Mutating a minibinder against an MXAN-0049 immunity domain

A loop tryptophan, followed by aspartate, cysteine and proline, marks the binding site on this immunity MXAN-0049 domain-containing protein from Thermoactinomycetaceae. All structures and binding effects here are computed and would take experiments to confirm.

Target sequence: MKVWQLKSSLNGFETLGYRDFDRDSKLNDLLIQITPIADKWDFVEICTIDEGKESDCPHFWDCPIPVFSEKAVRVLSSFLKGRAEALPLHHSQKSFYGMHVINVIDAIDYDRAVIEQLETGLRVGFEKYAFIQEKIAGEHIFRIYLDDRVQWKVFVSDEFKKAVESNGLAGFNFIEVWDSENVAR

Starting binder, 92 residues: MKKRKKRFLKFFERNVDNFLKQNIGEMTLDLLLFKVNFIDKGIKELGERFPDDDPDSYEELQSLVKEILENVSNEEKIKEALRKILEILEKM

Predicted starting complex, target first:
């Protein structure tokens, strides 16, 4: 099985940002949380920053969460249920959703992962990912811990990626970060 | 090209300025690192999208992010580094 980091394609696709940055950027701090925040998510407006091809996963300049089109949310709904909340983002022409992934798994195999560690000893990222297969088996969209700290990066399953591709969703970029078949035995 | 870079810098600058205005001393380490990682991502994208522009500025921005990460318990050093980042971005 493979694990993919979920990103947006910037290759000619539209990009988004907050219409009222001063008001709405304060909401970004809630998105590290692993609990639902929809009750604190009021009317949030967005606008097109870069014009381009229609994206089902447009890059969002003002926050590191994935943004899905209404079509993407509908197509991927079985993967999202219980794992992510779709926070409405109001655009003048279409419906988008900020994807707050609340499925956070202590999934890293620290015996095989290579951690980015500062000279101070602070561990801040990954040079090489390694996952505990049993912990992510049957998972489709999730965030991880580094030590006891929740990370913002979103990871997806092969099944999620195949559903995106088979339904013709545009603007996604999947970066392979791990393959269970490359684990030496 | 200059117009596209200016738009990129505008959105990057507003996120740095917002971080600087917040109460950094009361942030948890998780929230602090979440915000620093967002800035680091912006610096990397700046270097990827405009690789031949301002290489000394890009290196200085990277060094300032490392300075923040090395001083996560020192609010005044974090603020000073963020001010320098903002000054560099405004001049690019």
């Amino acid at each position: 099985m493979k694990v993919w980091q979920l990103k947006s394609s910037l290759n000619g696709f539209e990009t988004l940002g907050y219409r009222d940055f001063d008001r709405d950027s304060k909401l970004n701090d809630l998105l590290i949380q692993i609990t639902p925040i929809a009750d604190k998510w009021d009317f949030v407006e967005i606008c097109t920053i870069d014009e381009g091809k229609e994206s089902d996963c447009p890059h969002f300049w003002d926050c590191p969460i994935p943004v899905f089109s209404e079509k993407a949310v509908r197509v991927l709904s079985s993967f999202l249920k219980g794992r992510a909340e779709a926070l409405p983002l109001h655009h003048s022409q279409k419906s988008f959703y900020g994807m707050h992934v609340i499925n956070v798994i202590d999934a890293i195999d620290y015996d095989r992962a290579v951690i980015e560690q500062l000279e101070t000893g602070l561990r801040v990222g990954f040079e090489k990912y390694a996952f505990i297969q049993e912990k992510i088996a049957g998972e489709h969209i999730f965030r991880i811990y580094l030590d006891d700290r929740v990370q913002w990066k979103v990871f997806v399953s092969d099944e999620f990626k195949k559903a995106v591709e088979s339904n013709g969703l545009a603007g996604f970029n999947f970066i392979e970060v791990w393959d269970s078949e490359n684990v030496a035995r | 090209m200059k117009k596209r870079k200016k738009r990129f810098l505008k959105f990057f600058e507003r996120n740095v300025d917002n971080f600087l205005k917040q109460n950094i001393g009361e942030m948890t380490l998780d929230l602090l690192l979440f915000k620093v990682n967002f800035i680091d991502k912006g610096i990397k994208e700046l270097g990827e999208r405009f690789p031949d522009d301002d290489p000394d500025s890009y290196e200085e921005l990277q060094s300032l992010v490392k300075e923040i990460l090395e001083n996560v318990s020192n609010e005044e050093k974090i603020k000073e580094a963020l001010r320098k980042i903002l000054e560099i971005l405004e001049k690019m």

The binder's first helix lies along target I49, W61 and F21, while its second runs past target I32, P64, R149 and W152. Each step mutates the parent, meaning the best design so far.

The first step changes N to K at position 37 and R to K at position 49, both in helix 2. For this variant, predicted affinity declines sharply. Binder N37 only grazes target V124 and W152, whereas K37 forms a salt bridge with target E116. Binder K49 loses the arginine's packing on target W61, and the pose shifts. The new charge pair evidently cannot compensate, though neither mutation can be blamed alone.

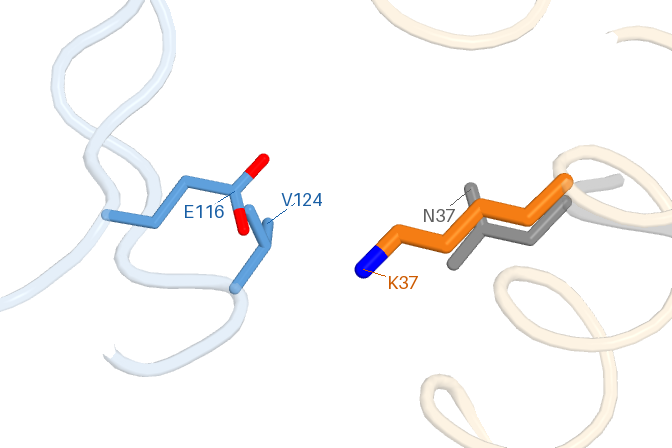
N to K at position 37 near target E116 and V124, with the old binder laid onto the new pose; old side chains are gray, new ones orange and target residues blue. Only one of the repeated predictions is pictured each time, with dashes for its possible hydrogen bonds; the text follows the consensus of the predictions, so the two can differ.

As a result of F to Y at position 34, in helix 2, computed affinity decreases. Binder F34 packs against target I32, P64 and W152; tyrosine keeps the proline and tryptophan but loses I32. A hydroxyl is probably costly to bury among these nonpolar neighbors.

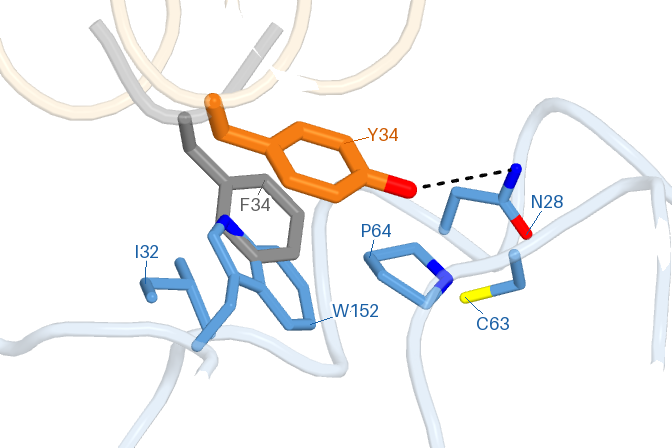
F to Y at position 34, among target N28, I32, C63, P64 and W152.

Computationally, the binder carrying Q to E at position 22, in a loop, and L to F at position 69, in helix 3, binds less well than the parent. Binder F69 settles against target L118 and V124, which leucine only brushes. However, binder E22 puts a negative charge beside target D29, and that repulsion may outweigh the added packing.

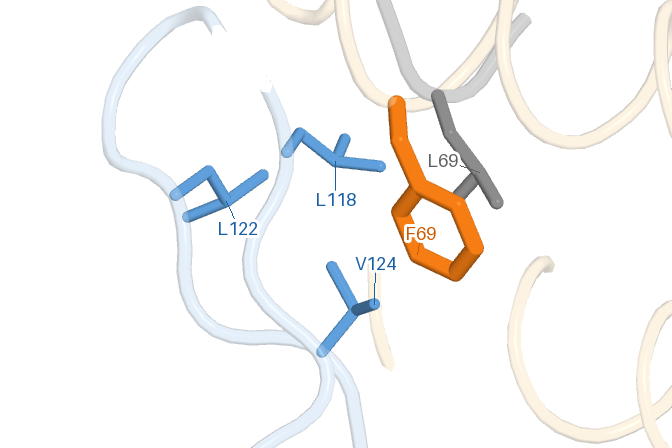
L to F at position 69, beside target L118, L122 and V124.

Introduced into the parent, K to H at position 35, in helix 2, produces a predicted loss in binding. The lysine forms a salt bridge with target D29, while histidine finds no lasting partner. Shorter and mostly uncharged, it seems a poor substitute opposite a carboxylate.

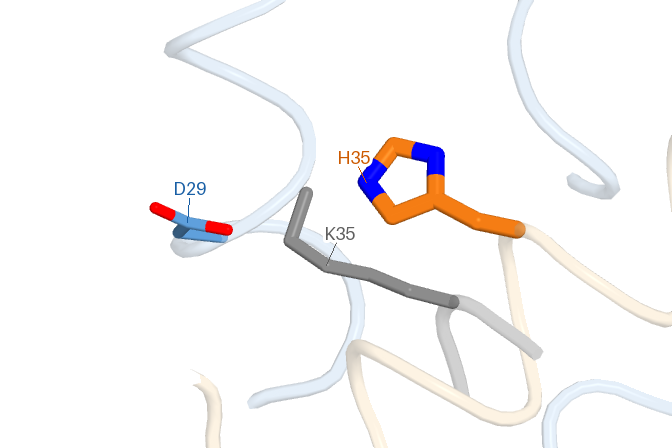
K to H at position 35, facing target D29.

With D to N at position 30, also in helix 2, modelled target engagement improves. Both side chains rest against target R149, so their own contacts do not explain the gain. Nearby, binder L33 picks up target L122 and binder F34 picks up target L31, although binder L29 leaves R149. The neutral amide may let the helix seat better. This variant becomes the parent.

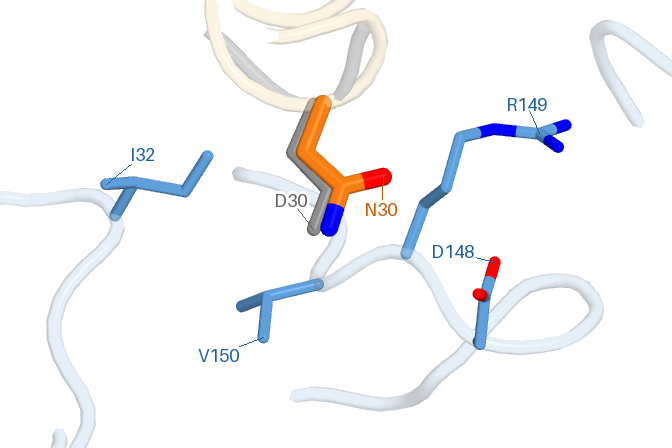
D to N at position 30, with target I32, D148, R149 and V150.

For the variant with F to Q at position 34 and R to K at position 49, predicted affinity falls steeply. In this parent, binder F34 contacts target L31, I32 and W152, and binder R49 lies against target L10 and W61 while pairing with D50. The variant cannot be placed reliably on the target, so its contacts are unknown. Replacing the ring and the guanidinium together plausibly weakens two anchors at once.

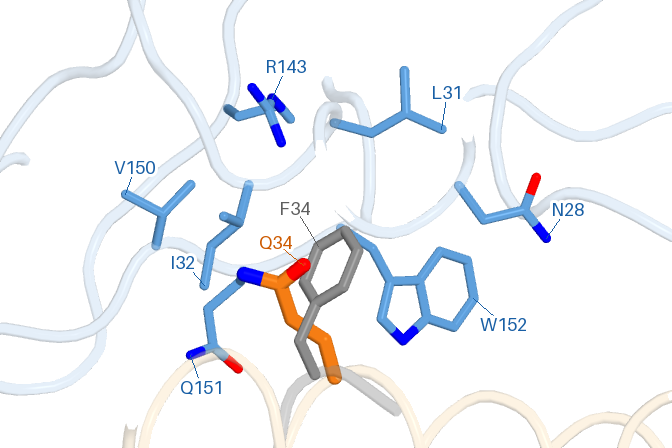
F to Q at position 34, laid onto the parent's pose, with target L31, I32, W152 and neighbors.

As a result of E to V at position 45, in helix 2, computed affinity drops greatly. Valine keeps the glutamate's contact with target W61 and adds L10, so local packing does not account for the drop. Farther away, binder Q22 loses a hydrogen bond to target D29, and the L122 and L31 contacts that came with binder N30 disappear. A beta-branched residue may disturb how the helix sits.

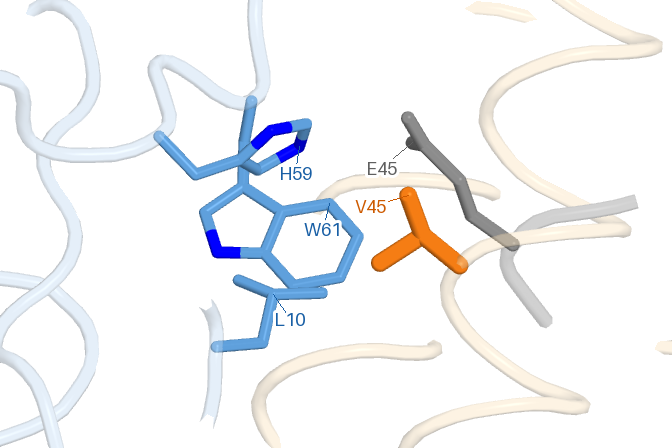
E to V at position 45, near target L10, H59 and W61.

Computationally, the binder carrying L to A at position 31, in helix 2, compares unfavorably with the parent. Leucine leans on target D29, whereas alanine scarcely reaches target I32. Binder N15 also loses its hydrogen bond to target D62. A methyl group is probably too small to fill this space.

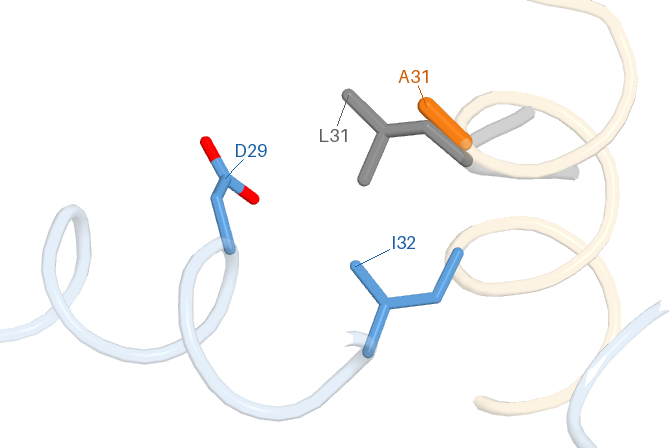
L to A at position 31, beside target D29 and I32.

Introduced together, N to L at position 30 and N to E at position 37 lower predicted binding. Binder L30 keeps target R149 and adds I32 and V150, while binder E37 remains at the margin near target Q151, W152 and K153. Binder Q22 loses target D29, and binder F34 loses target L31. Extra nonpolar contact is no guarantee of a gain, although either mutation could be responsible.

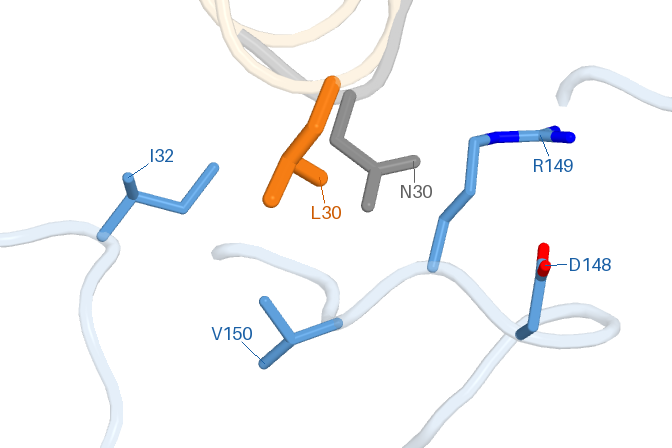
N to L at position 30, with target I32, D148, R149 and V150.

With F to L at position 8, in helix 1, modelled engagement is comparable to the parent's. Both residues pack against target W61, suggesting that a ring is optional here. Binder R14 and N15 lose polar contacts with target D62, at no evident net cost. The parent keeps F8.

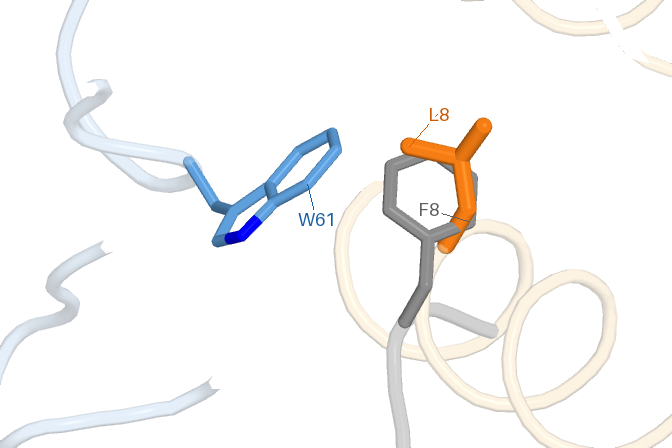
F to L at position 8, against target W61.

For the variant with G to Q at position 42, in helix 2, and E to M at position 70, in helix 3, predicted affinity improves. Neither residue at binder position 42 holds a target contact in this comparison. Binder M70 packs onto target L118 and T120, which glutamate hardly reaches, and binder K66 joins it on L118. Methionine likely suits this partly nonpolar loop, but glutamine could also help, since it favors a helix more than glycine does. Both mutations carry forward.

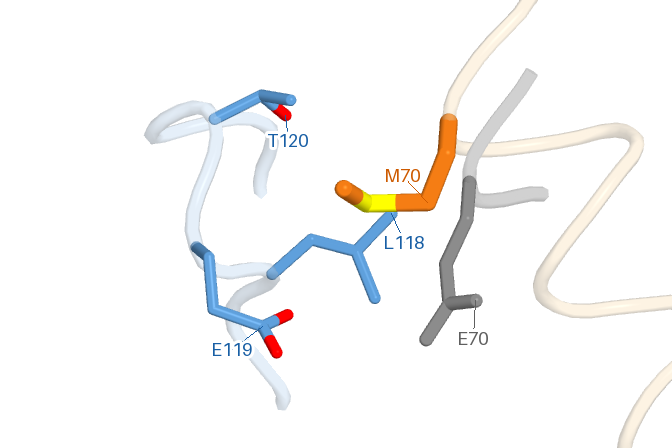
E to M at position 70, beside target L118, E119 and T120.

As a result of R to D at position 14, in helix 1, and F to Y at position 38, in helix 2, computed affinity decreases. Binder Y38 preserves the ring's packing on target D62, C63 and P64 and adds hydrogen bonds to the backbone of W61 and C63. Binder D14 still touches target F21 but gives up the salt bridge to D62. Charge reversal near that aspartate is the likelier cause, leaving the tyrosine's own effect unresolved.

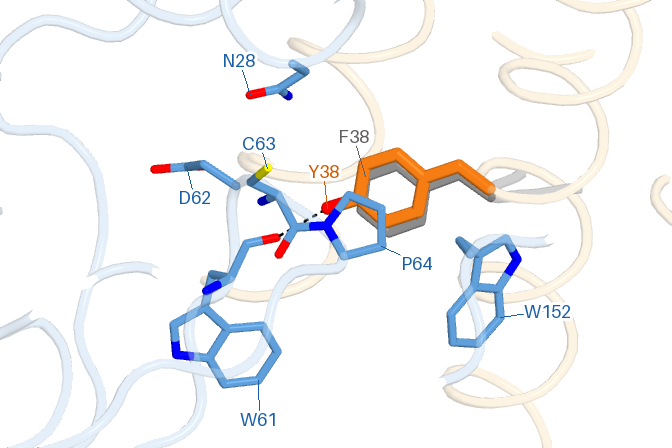
F to Y at position 38, with target N28, W61, D62, C63, P64 and W152.

Computationally, the binder carrying F to H at position 34 binds far less well than the parent. Histidine retains target I32 and has a backbone hydrogen bond with W152, but loses the packing on target L31 and W152. Binder K41 also leaves that tryptophan for target P64. Taken with the tyrosine and glutamine variants, this suggests a pocket that prefers a wholly nonpolar side chain.

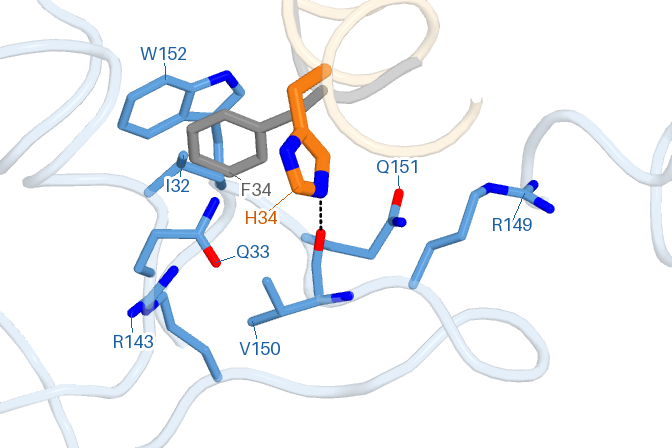
F to H at position 34, with target I32, R149, W152 and neighbors.

Introduced into the parent, K to I at position 66, in helix 3, produces no net change in predicted binding. Lysine lies on target L118 and forms a salt bridge with E119; isoleucine merely skims L118. Those contacts apparently contribute little, perhaps because water competes for the charges. The parent keeps K66.

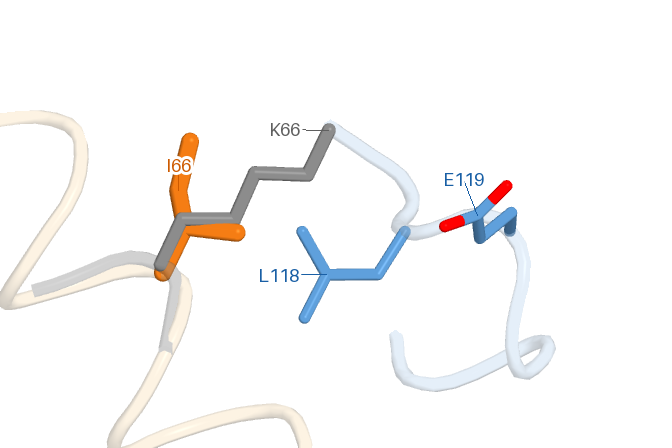
K to I at position 66, near target L118 and E119.

With F to L at position 11, in helix 1, modelled engagement improves. Leucine keeps target I49 and W61 and gives up D62. Binder R4 gains a salt bridge to target D50, and binder F8 packs there too, while binder R7 withdraws from it. The smaller side chain may let the helix settle more favorably. This variant becomes the parent.

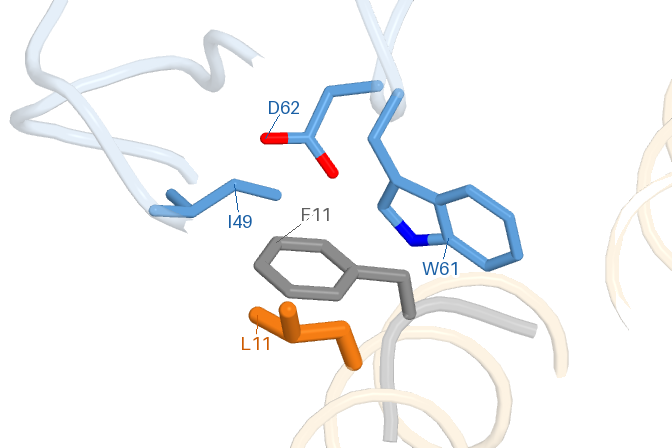
F to L at position 11, among target I49, W61 and D62.

For the variant with F to Y at position 8, predicted affinity holds steady. Tyrosine keeps the packing on target D50 and W61 and adds a hydrogen bond to D50. Meanwhile, binder R4 loses its packing on D50 and binder R49 loses a hydrogen bond to target H59, so the changes may cancel. The parent again keeps F8.

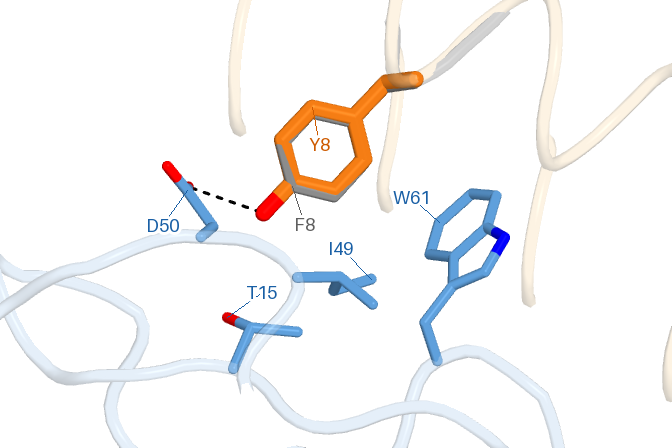
F to Y at position 8, with target T15, I49, D50 and W61.

The best design overall combines F to L at position 11, D to N at position 30, G to Q at position 42 and E to M at position 70. It is predicted to bind far better than the start. In its confidently modelled interface, binder Q42 now rests on target W61 and hydrogen bonds to its backbone.

Final binder: MKKRKKRFLKLFERNVDNFLKQNIGEMTLNLLLFKVNFIDKQIKELGERFPDDDPDSYEELQSLVKEILMNVSNEEKIKEALRKILEILEKM

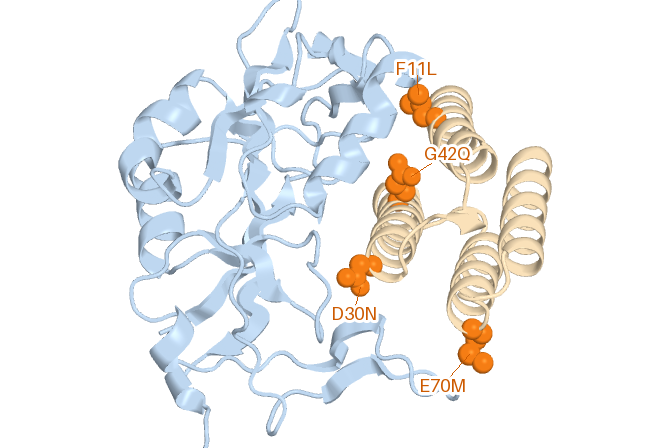
The final complex, target pale blue and binder pale orange, with side chains that differ from the start as orange spheres.

The predictions favor nonpolar packing around the target's tryptophans: binder F34 against target I32, P64 and W152, binder F38 along target D62 to P64, and binder L11 against target I49 and W61. Binder position 8 accepts phenylalanine, leucine or tyrosine, and position 66 tolerates losing its charge. Leucine is preferred over alanine at binder position 31, asparagine over aspartate at 30, and glutamate over valine at 45. Binder Q42 and M70 are favored as a pair.

The predictions also favor positive charges opposite the target's aspartates: binder K35 for target D29 and, on evidence from paired mutations only, binder R14 for target D62 and binder R49 for target D50. They argue against polar groups at binder position 34 and, more tentatively, against acids near target D29 or D62 and lysine at binder position 49.